# A nanobody against a bacterial MGMT family protein

A helical leucine of the target, a bacterial MGMT family protein, touched side chains from all three complementarity-determining regions (CDRs) of the starting nanobody. Nearby, a target loop rested against the nanobody's framework. All structures and binding effects described here were computed, not measured.

Target sequence: MEQHKRKQPHTFEAIWQLARQIPFGRVTTYGRLARLAGDPRLSRVVGYAMHGAPPDVPCHRVVNRQGELSDAFSPLGKATHRALLEAEGVPFLPDGRVDLKAVLWPRP

Starting binder sequence: EVQLLESGGGLVQPGGSLRLSCAASGFTISRYVMSWVRQAPGKGPEWVSGIYYYGGIKYYADSVKGRFTISRDNSKNTLYLQMNSLRAEDTAVYYCARVGGGSSIGGLDYRGQGTLVTVSS

In silico complex, binder last:
Amino acid sequence: MEQHKRKQPHTFEAIWQLARQIPFGRVTTYGRLARLAGDPRLSRVVGYAMHGAPPDVPCHRVVNRQGELSDAFSPLGKATHRALLEAEGVPFLPDGRVDLKAVLWPRP
Amino acid sequence: EVQLLESGGGLVQPGGSLRLSCAASGFTISRYVMSWVRQAPGKGPEWVSGIYYYGGIKYYADSVKGRFTISRDNSKNTLYLQMNSLRAEDTAVYYCARVGGGSSIGGLDYRGQGTLVTVSS
Repeated sequence: MEQHKRKQPHTFEAIWQLARQIPFGRVTTYGRLARLAGDPRLSRVVGYAMHGAPPDVPCHRVVNRQGELSDAFSPLGKATHRALLEAEGVPFLPDGRVDLKAVLWPRP
Repeated sequence: EVQLLESGGGLVQPGGSLRLSCAASGFTISRYVMSWVRQAPGKGPEWVSGIYYYGGIKYYADSVKGRFTISRDNSKNTLYLQMNSLRAEDTAVYYCARVGGGSSIGGLDYRGQGTLVTVSS
């Protein structure tokens, strides 16, 4: 066991386990997930972790603080991201952002 | 090595039906969201349908709802698109695709070479 590797700001595995807890039909933000992982300054690290996430991690349920969709999804970038969330019943504002007021994960 | 091979396209009259197949190799389709994307001549690509890890959650573009059905056979590692009540507007190259997050240096598209569907009288 290499304890000191797990003491870097936070391991991707820990972030992925937190992301797995995001309920179907809900979203959170990179910053909120970073706060849950113990350090709100780690939003960029959360972004990297989502980018490389295993297929069982619901990375589509993590959006930026404005509710904007990501181009990182394949095959069609933001269109794919939108389709994944719409399949879960997630509503969108007229300008194409996720309606965060309706579906932000309330996580205690 | 990930490979996706689409088949089943062809020429069909309006109102007709076709069934597309997509044989996957190099990965297990049951572990991914799988999708169909189409590209009509001179147009940008369009997301058509998707199916989640298990066959219980399926998504369809509004333009195909009620006419197209996505399915998969995990034992054959194969994705299907049943297309009924075809219209001229459905004419396109259809691609099977594995849905994924992008990479740090741009996304890799995991899709096949496509199969042409032509709907014409």

Numbering is sequential along each chain, following no antibody scheme. The target's leucine was L84, and its loop included S74, P75 and L76. Each mutant was made from the best design so far, called the parent.

## 1. Positions 53, 59 and 104

When Y to W at position 53, Y to W at position 59 and S to L at position 104 were introduced into the binder, predicted binding weakened greatly. No reliable complex emerged. The parent's Y59 had lain against target A83 and A87 and hydrogen-bonded to E86. Tryptophan lacks its hydroxyl, but no single edit could be blamed. The parent was kept.

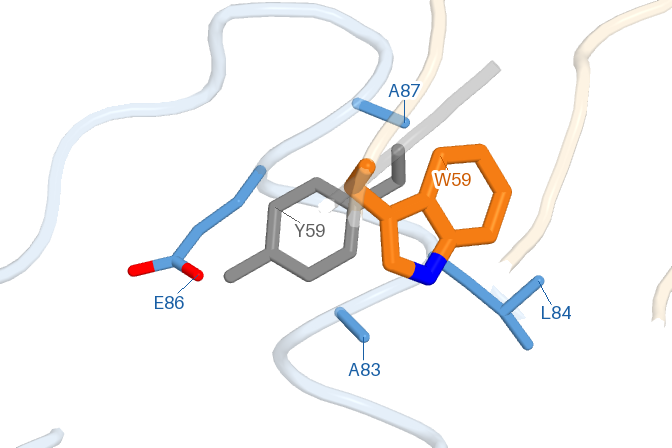
Y to W at position 59 near target A83, L84, E86 and A87, with the old side chain gray, the new one orange and target residues blue. Dashes in these pictures mark polar contacts in a single prediction; a bond that most other predictions lack is treated as absent in the text.

## 2. Positions 53, 100 and 104

On this prediction, Y to M at position 53, G to I at position 100 and S to Q at position 104 made binding much weaker. The parent's G100 had hydrogen-bonded through its backbone to target S74. A branched side chain might have disturbed that arrangement, but the mutant's placement was too uncertain to tell, and it was dropped.

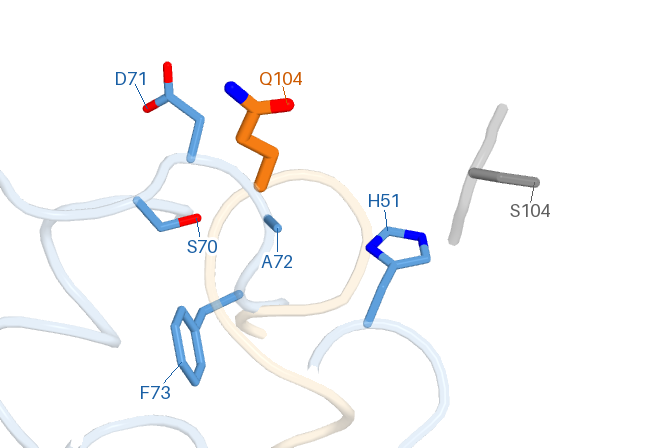
S to Q at position 104, overlaid on the parent's pose, near target H51, S70, D71, A72 and F73.

## 3. Position 101

G to F at position 101, compared with the parent, produced tighter predicted binding. This CDR3 glycine had only grazed target A72 and F73, whereas phenylalanine packed against both and against M50, H51 and C59. The ring probably filled a largely nonpolar recess that glycine left empty. This mutant became the parent.

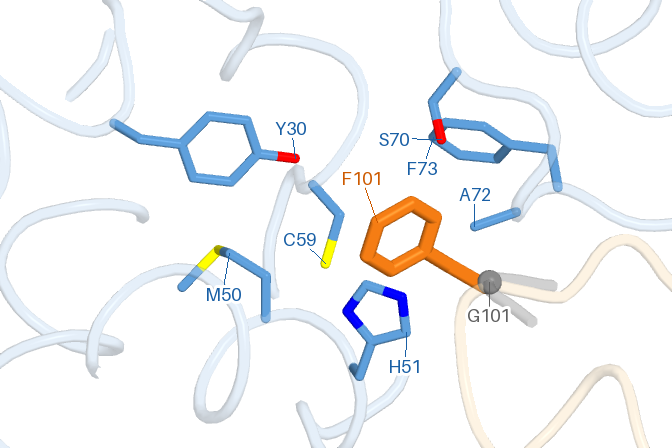
G to F at position 101 among target M50, H51, C59, A72 and F73.

## 4. Positions 53, 59 and 110

With Y to F at position 53, Y to K at position 59 and Y to L at position 110, modelled binding weakened. F53 lacked the hydrogen bond that Y53 made to the target's D56 backbone. K59 traded packing against target A83 and A87 for a salt bridge with E86, and L110 lost a faint contact with S74. The new charge pair apparently could not offset the losses, and the parent stayed.

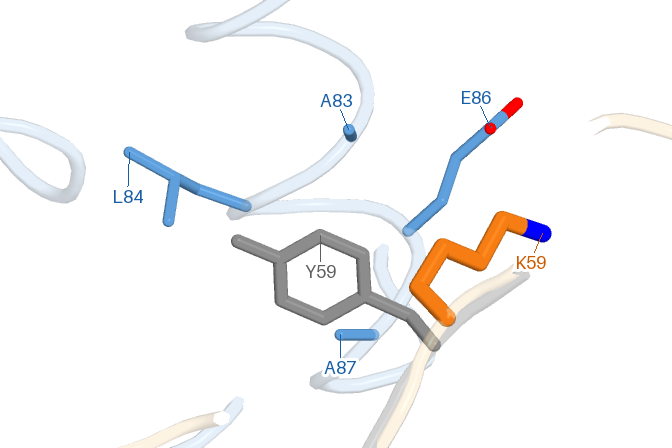
Y to K at position 59 beside target A83, L84, E86 and A87.

## 5. Positions 53, 100 and 105

Y to W at position 53, G to D at position 100 and I to G at position 105 were predicted to make binding much weaker. The edits put a charge where the binder paired with target S74 and removed a side chain that had touched A72. Without a dependable structure, the cause remained open. None was retained.

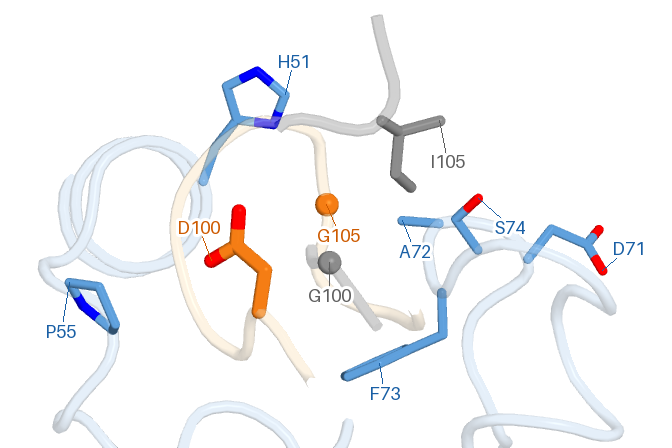
G to D at position 100 and I to G at position 105 near target A72, F73 and S74.

## 6. Position 99

V to L at position 99 produced looser computed binding than the parent's. Valine had contacted target T80, while the longer leucine met L84 instead. Both are hydrophobic, so shape seemed to matter at this CDR3 position. Valine was kept.

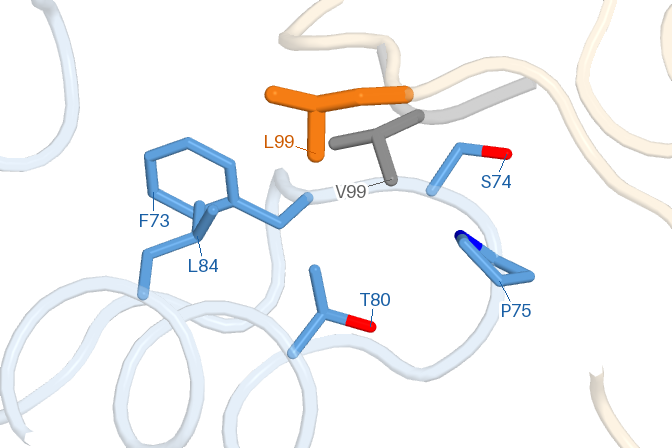
V to L at position 99 near target F73, T80 and L84.

## 7. Position 105

When I to L at position 105 was introduced, predicted binding stayed about the same. Leucine gave up isoleucine's contact with target A72, while binder Y54 gained packing against F24 and a hydrogen bond to E88. These changes may have cancelled or simply been minor. The parent was unchanged.

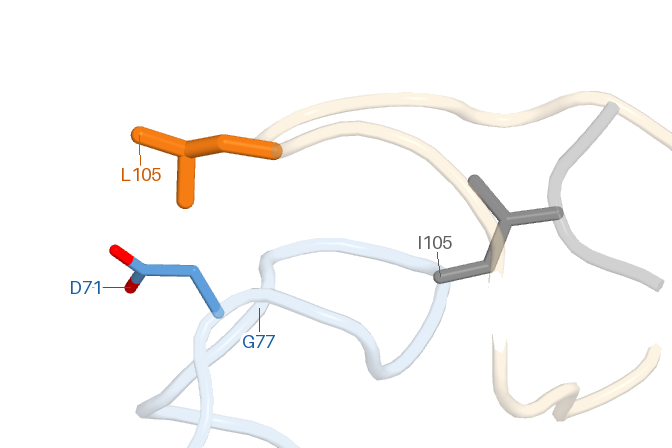
I to L at position 105, with the parent overlaid on the new pose, near target D71 and G77.

## 8. Positions 32, 53 and 101

On this prediction, Y to F at position 32, Y to P at position 53 and F to G at position 101 made binding far weaker. F32 still met target P55, but proline lost the bond to D56. G101 only skimmed the recess, and binder G102 lost its backbone bond to target A72. Reversing the earlier gain at 101 probably contributed, and the mutant was discarded.

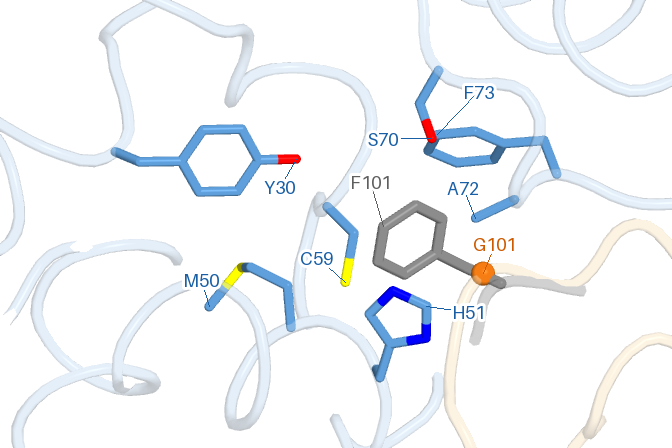
F to G at position 101 among target M50, H51, C59, A72 and F73.

## 9. Positions 53, 57 and 100

Y to R at position 53, I to M at position 57 and G to K at position 100 produced modelled binding roughly equivalent to the parent's. R53 lay against target P55 and D56 without the former hydrogen bond, M57 reached A87 as well as F24, and binder Y52 lost its packing against L84. K100 preserved the backbone pairing with target S74, so that bond did not require glycine. The edits were not adopted.

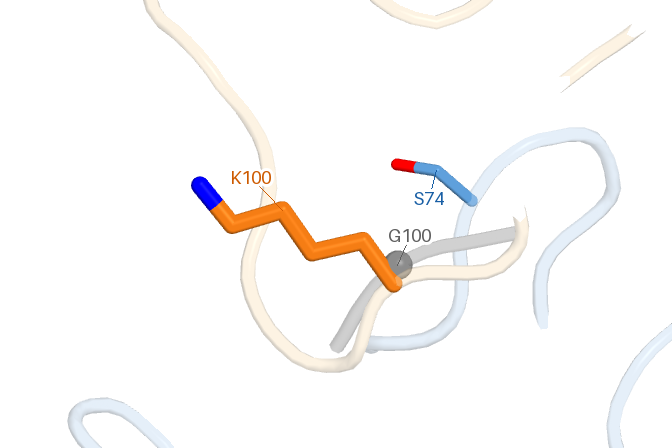
G to K at position 100 beside target S74.

## 10. Position 99

With Y in place of V at position 99, predicted binding weakened sharply. Tyrosine contacted target F73 and L84 instead of T80, and binder Y53 gained packing against D56. Despite these new contacts, the ring was probably too bulky for a space that suited valine, which remained.

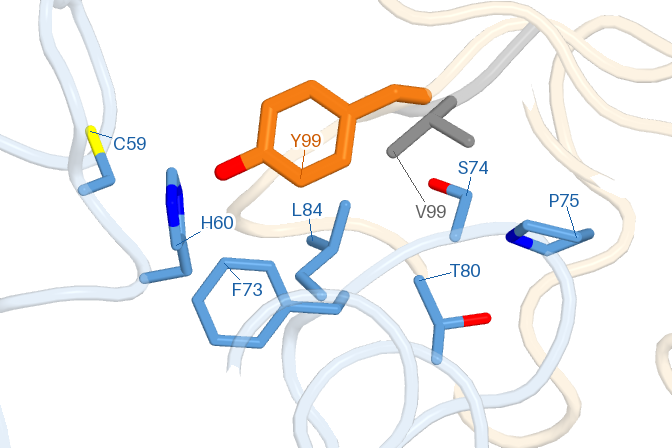
V to Y at position 99 near target F73, T80 and L84.

## 11. Positions 31, 33 and 53

R to K at position 31, V to I at position 33 and Y to W at position 53 were predicted to make binding stronger. In CDR1, position 31 still just brushed target P55, and position 33 still met L84. W53 exchanged tyrosine's bond to the D56 backbone for one to the P55 backbone and packed against D56 and P58. Larger nonpolar surfaces at 33 and 53 plausibly helped, though their effects were not separated. All three edits were carried forward.

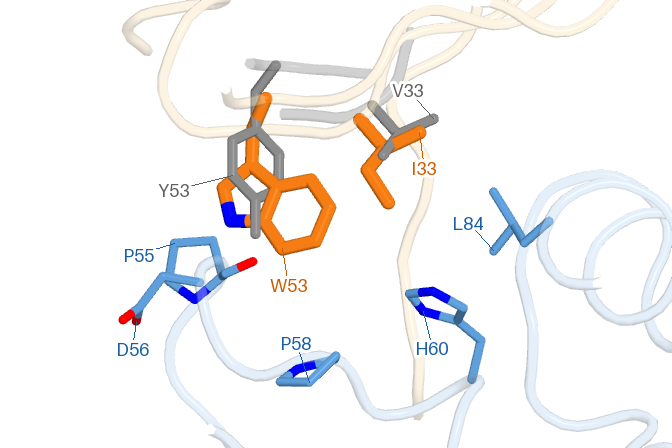
Y to W at position 53 and V to I at position 33 near target P55, D56, P58 and L84.

## 12. Position 99

V to K at position 99, compared with the new parent, produced much looser predicted binding. Valine had rested on target T80, whereas the mutant could not be placed reliably. Burying a long, charged side chain there was probably costly. The parent stood.

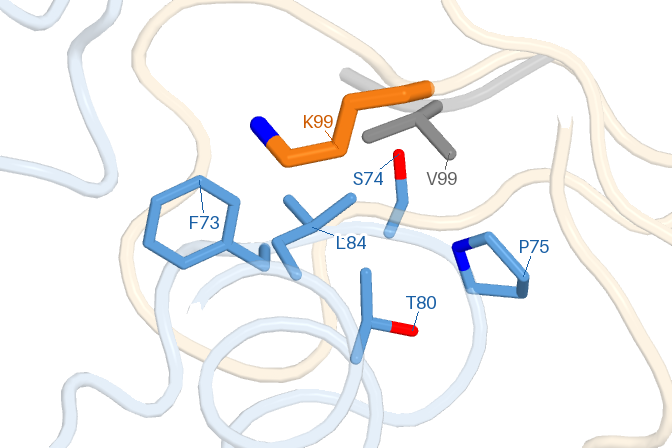
V to K at position 99, overlaid on the parent's pose, near target F73, T80 and L84.

## 13. Positions 33, 100 and 106

When I to V at position 33, G to A at position 100 and G to I at position 106 were introduced, computed binding weakened greatly. In the parent, I33 met target L84, G100 bonded to S74 and G106 had no lasting contact. Replacing two glycines may have restricted CDR3, but there was no trustworthy structure to confirm this. The edits were dropped.

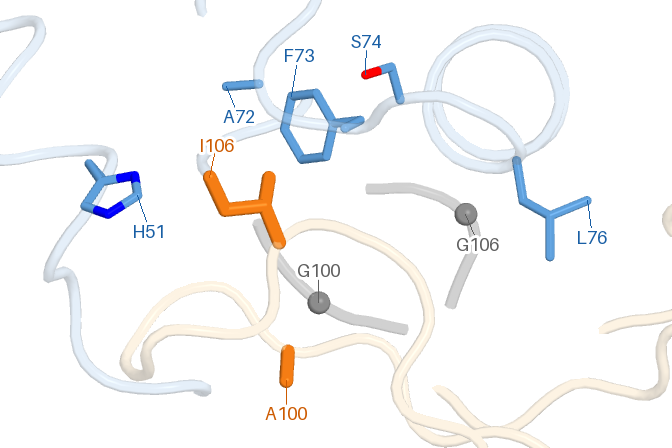
G to A at position 100 and G to I at position 106 near target A72, F73, S74 and L76.

## 14. Position 101

On this prediction, F to P at position 101 made binding much weaker. Proline kept contact with target C59 and F73 but not M50, H51 or A72, and binder W53 lost its bond to P55. The small ring probably underfilled the recess and may have bent the loop. Phenylalanine stayed.

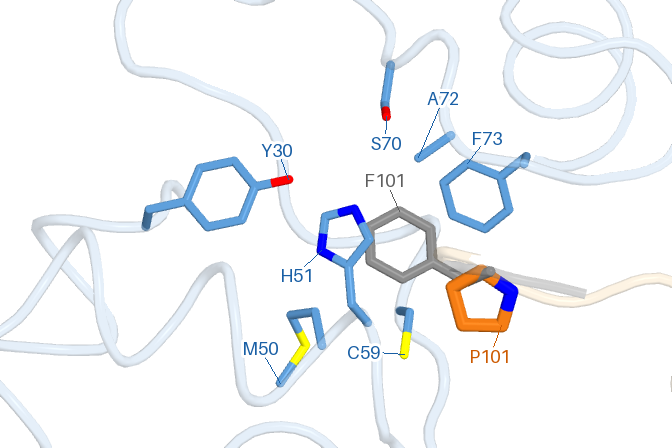
F to P at position 101 among target M50, H51, C59, A72 and F73.

## 15. Position 53

W to K at position 53 produced looser modelled binding than the parent's. Lysine still hydrogen-bonded to the target's P55 backbone but no longer packed against D56 and P58. This suggested that the broad indole surface supplied something the bond alone could not. Tryptophan was retained.

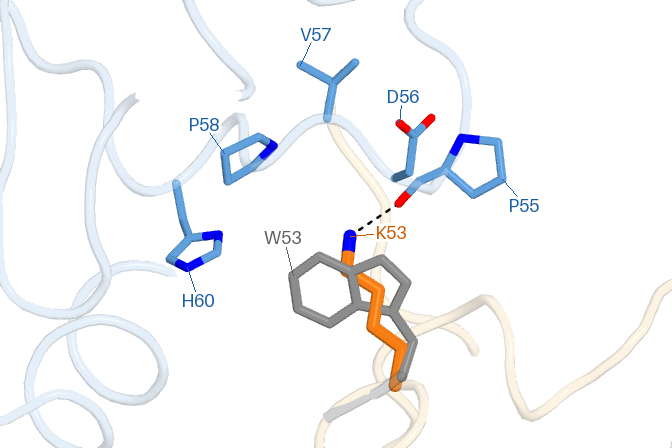
W to K at position 53 beside target P55, D56 and P58.

## 16. Position 52

When Y to N at position 52 was introduced, predicted binding fell steeply. This CDR2 tyrosine had packed against target L84, A87 and E88, hydrogen-bonding to E88 and the L84 backbone. The mutant yielded no credible complex, perhaps because small, polar asparagine could not cover that helical surface. It was set aside.

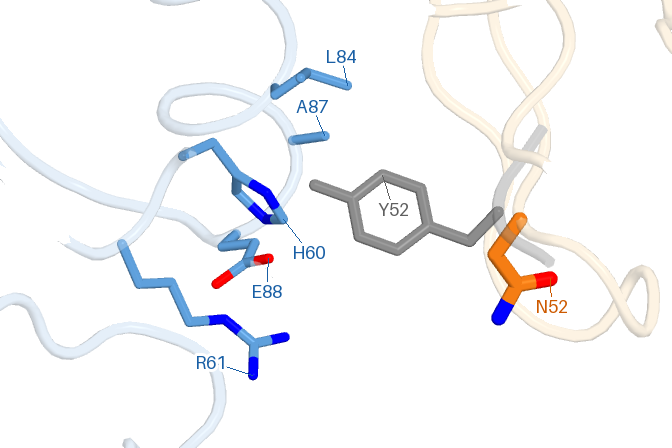
Y to N at position 52, overlaid on the parent's pose, near target L84, A87 and E88.

## 17. Position 52

Y to F at position 52 was predicted to make binding stronger. The ring stayed against target L84 and A87, without tyrosine's hydrogen bonds. Binder Y54 gained bonds to target R61 and E88 and packing against F24, while W53 lost its bond to P55. Removing the hydroxyl may have freed E88 for Y54 while preserving the nonpolar contact. This mutant became the parent.

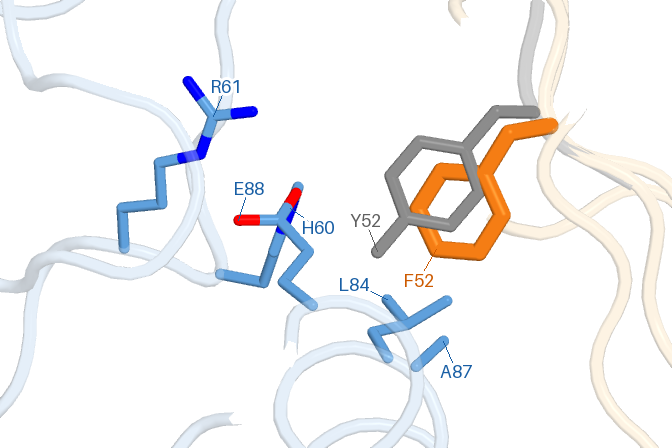
Y to F at position 52 near target R61, L84, A87 and E88.

## 18. Position 109

D to H at position 109, compared with the parent, produced about equivalent computed binding. Histidine lost aspartate's contact with target S74, which therefore seemed to contribute little. The edit was not taken up.

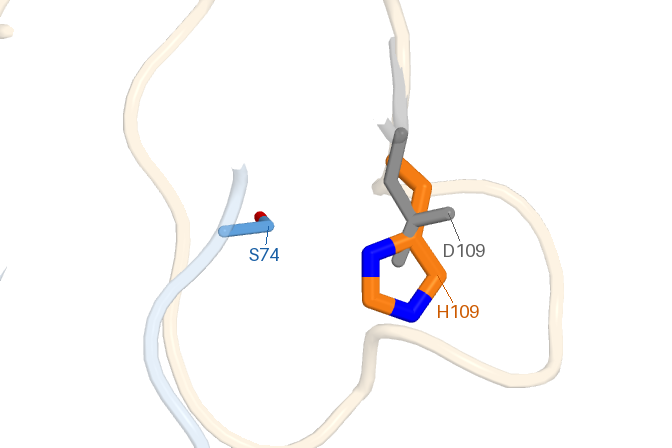
D to H at position 109 beside target S74.

## 19. Positions 52, 103 and 109

With F to Y at position 52, S to G at position 103 and D to H at position 109, predicted binding weakened. Y52 hydrogen-bonded to target H60 and E88 but left L84 and A87. Position 103 remained without stable contacts, and H109 again lost S74. Binder W47 also lost packing against target L76 and its bond to T80, and Y54 left F24. The preceding two mutants pointed to the restored hydroxyl, though G103 was never tested alone. The parent was kept.

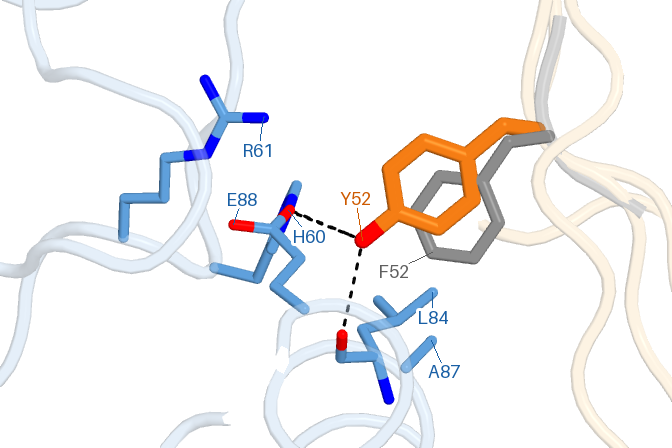
F to Y at position 52 near target H60, L84, A87 and E88.

## What the target wants from a binder

The best design was mutant 17, with predicted binding far better than the start's. It carried R to K at position 31, V to I at position 33, Y to F at position 52, Y to W at position 53 and G to F at position 101.

Final binder sequence: EVQLLESGGGLVQPGGSLRLSCAASGFTISKYIMSWVRQAPGKGPEWVSGIFWYGGIKYYADSVKGRFTISRDNSKNTLYLQMNSLRAEDTAVYYCARVGFGSSIGGLDYRGQGTLVTVSS

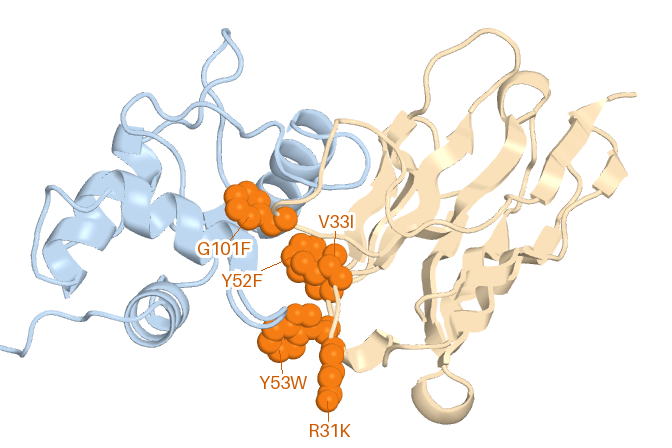
The final complex, with the target pale blue, the binder pale orange and side chains that differ from the start as orange spheres.

The predictions favored aromatic binder side chains at three places: F101 among target M50, H51, C59, A72 and F73, F52 against L84 and A87, and W53 beside D56. Binder Y54 added hydrogen bonds to target R61 and E88. At binder position 99, compact valine against target T80 outperformed leucine, tyrosine and lysine.

Other contacts supported this core, though none was tested alone. Binder I33 met target L84, and I57 and Y59 met A87. Framework V37, P45 and W47 covered the target's P75 and L76, while binder G100, G102 and G107 paired with the backbone of target S74, A72 and L76, respectively.

The predictions argued against small residues at 101, larger or charged ones at 99, asparagine at 52 and lysine at 53. Replacing G100 called for caution, since only the combination containing lysine was tolerated. Trading packing for an added hydrogen bond or salt bridge accompanied weaker predicted binding, and the favored designs kept well-fitted nonpolar side chains against the target.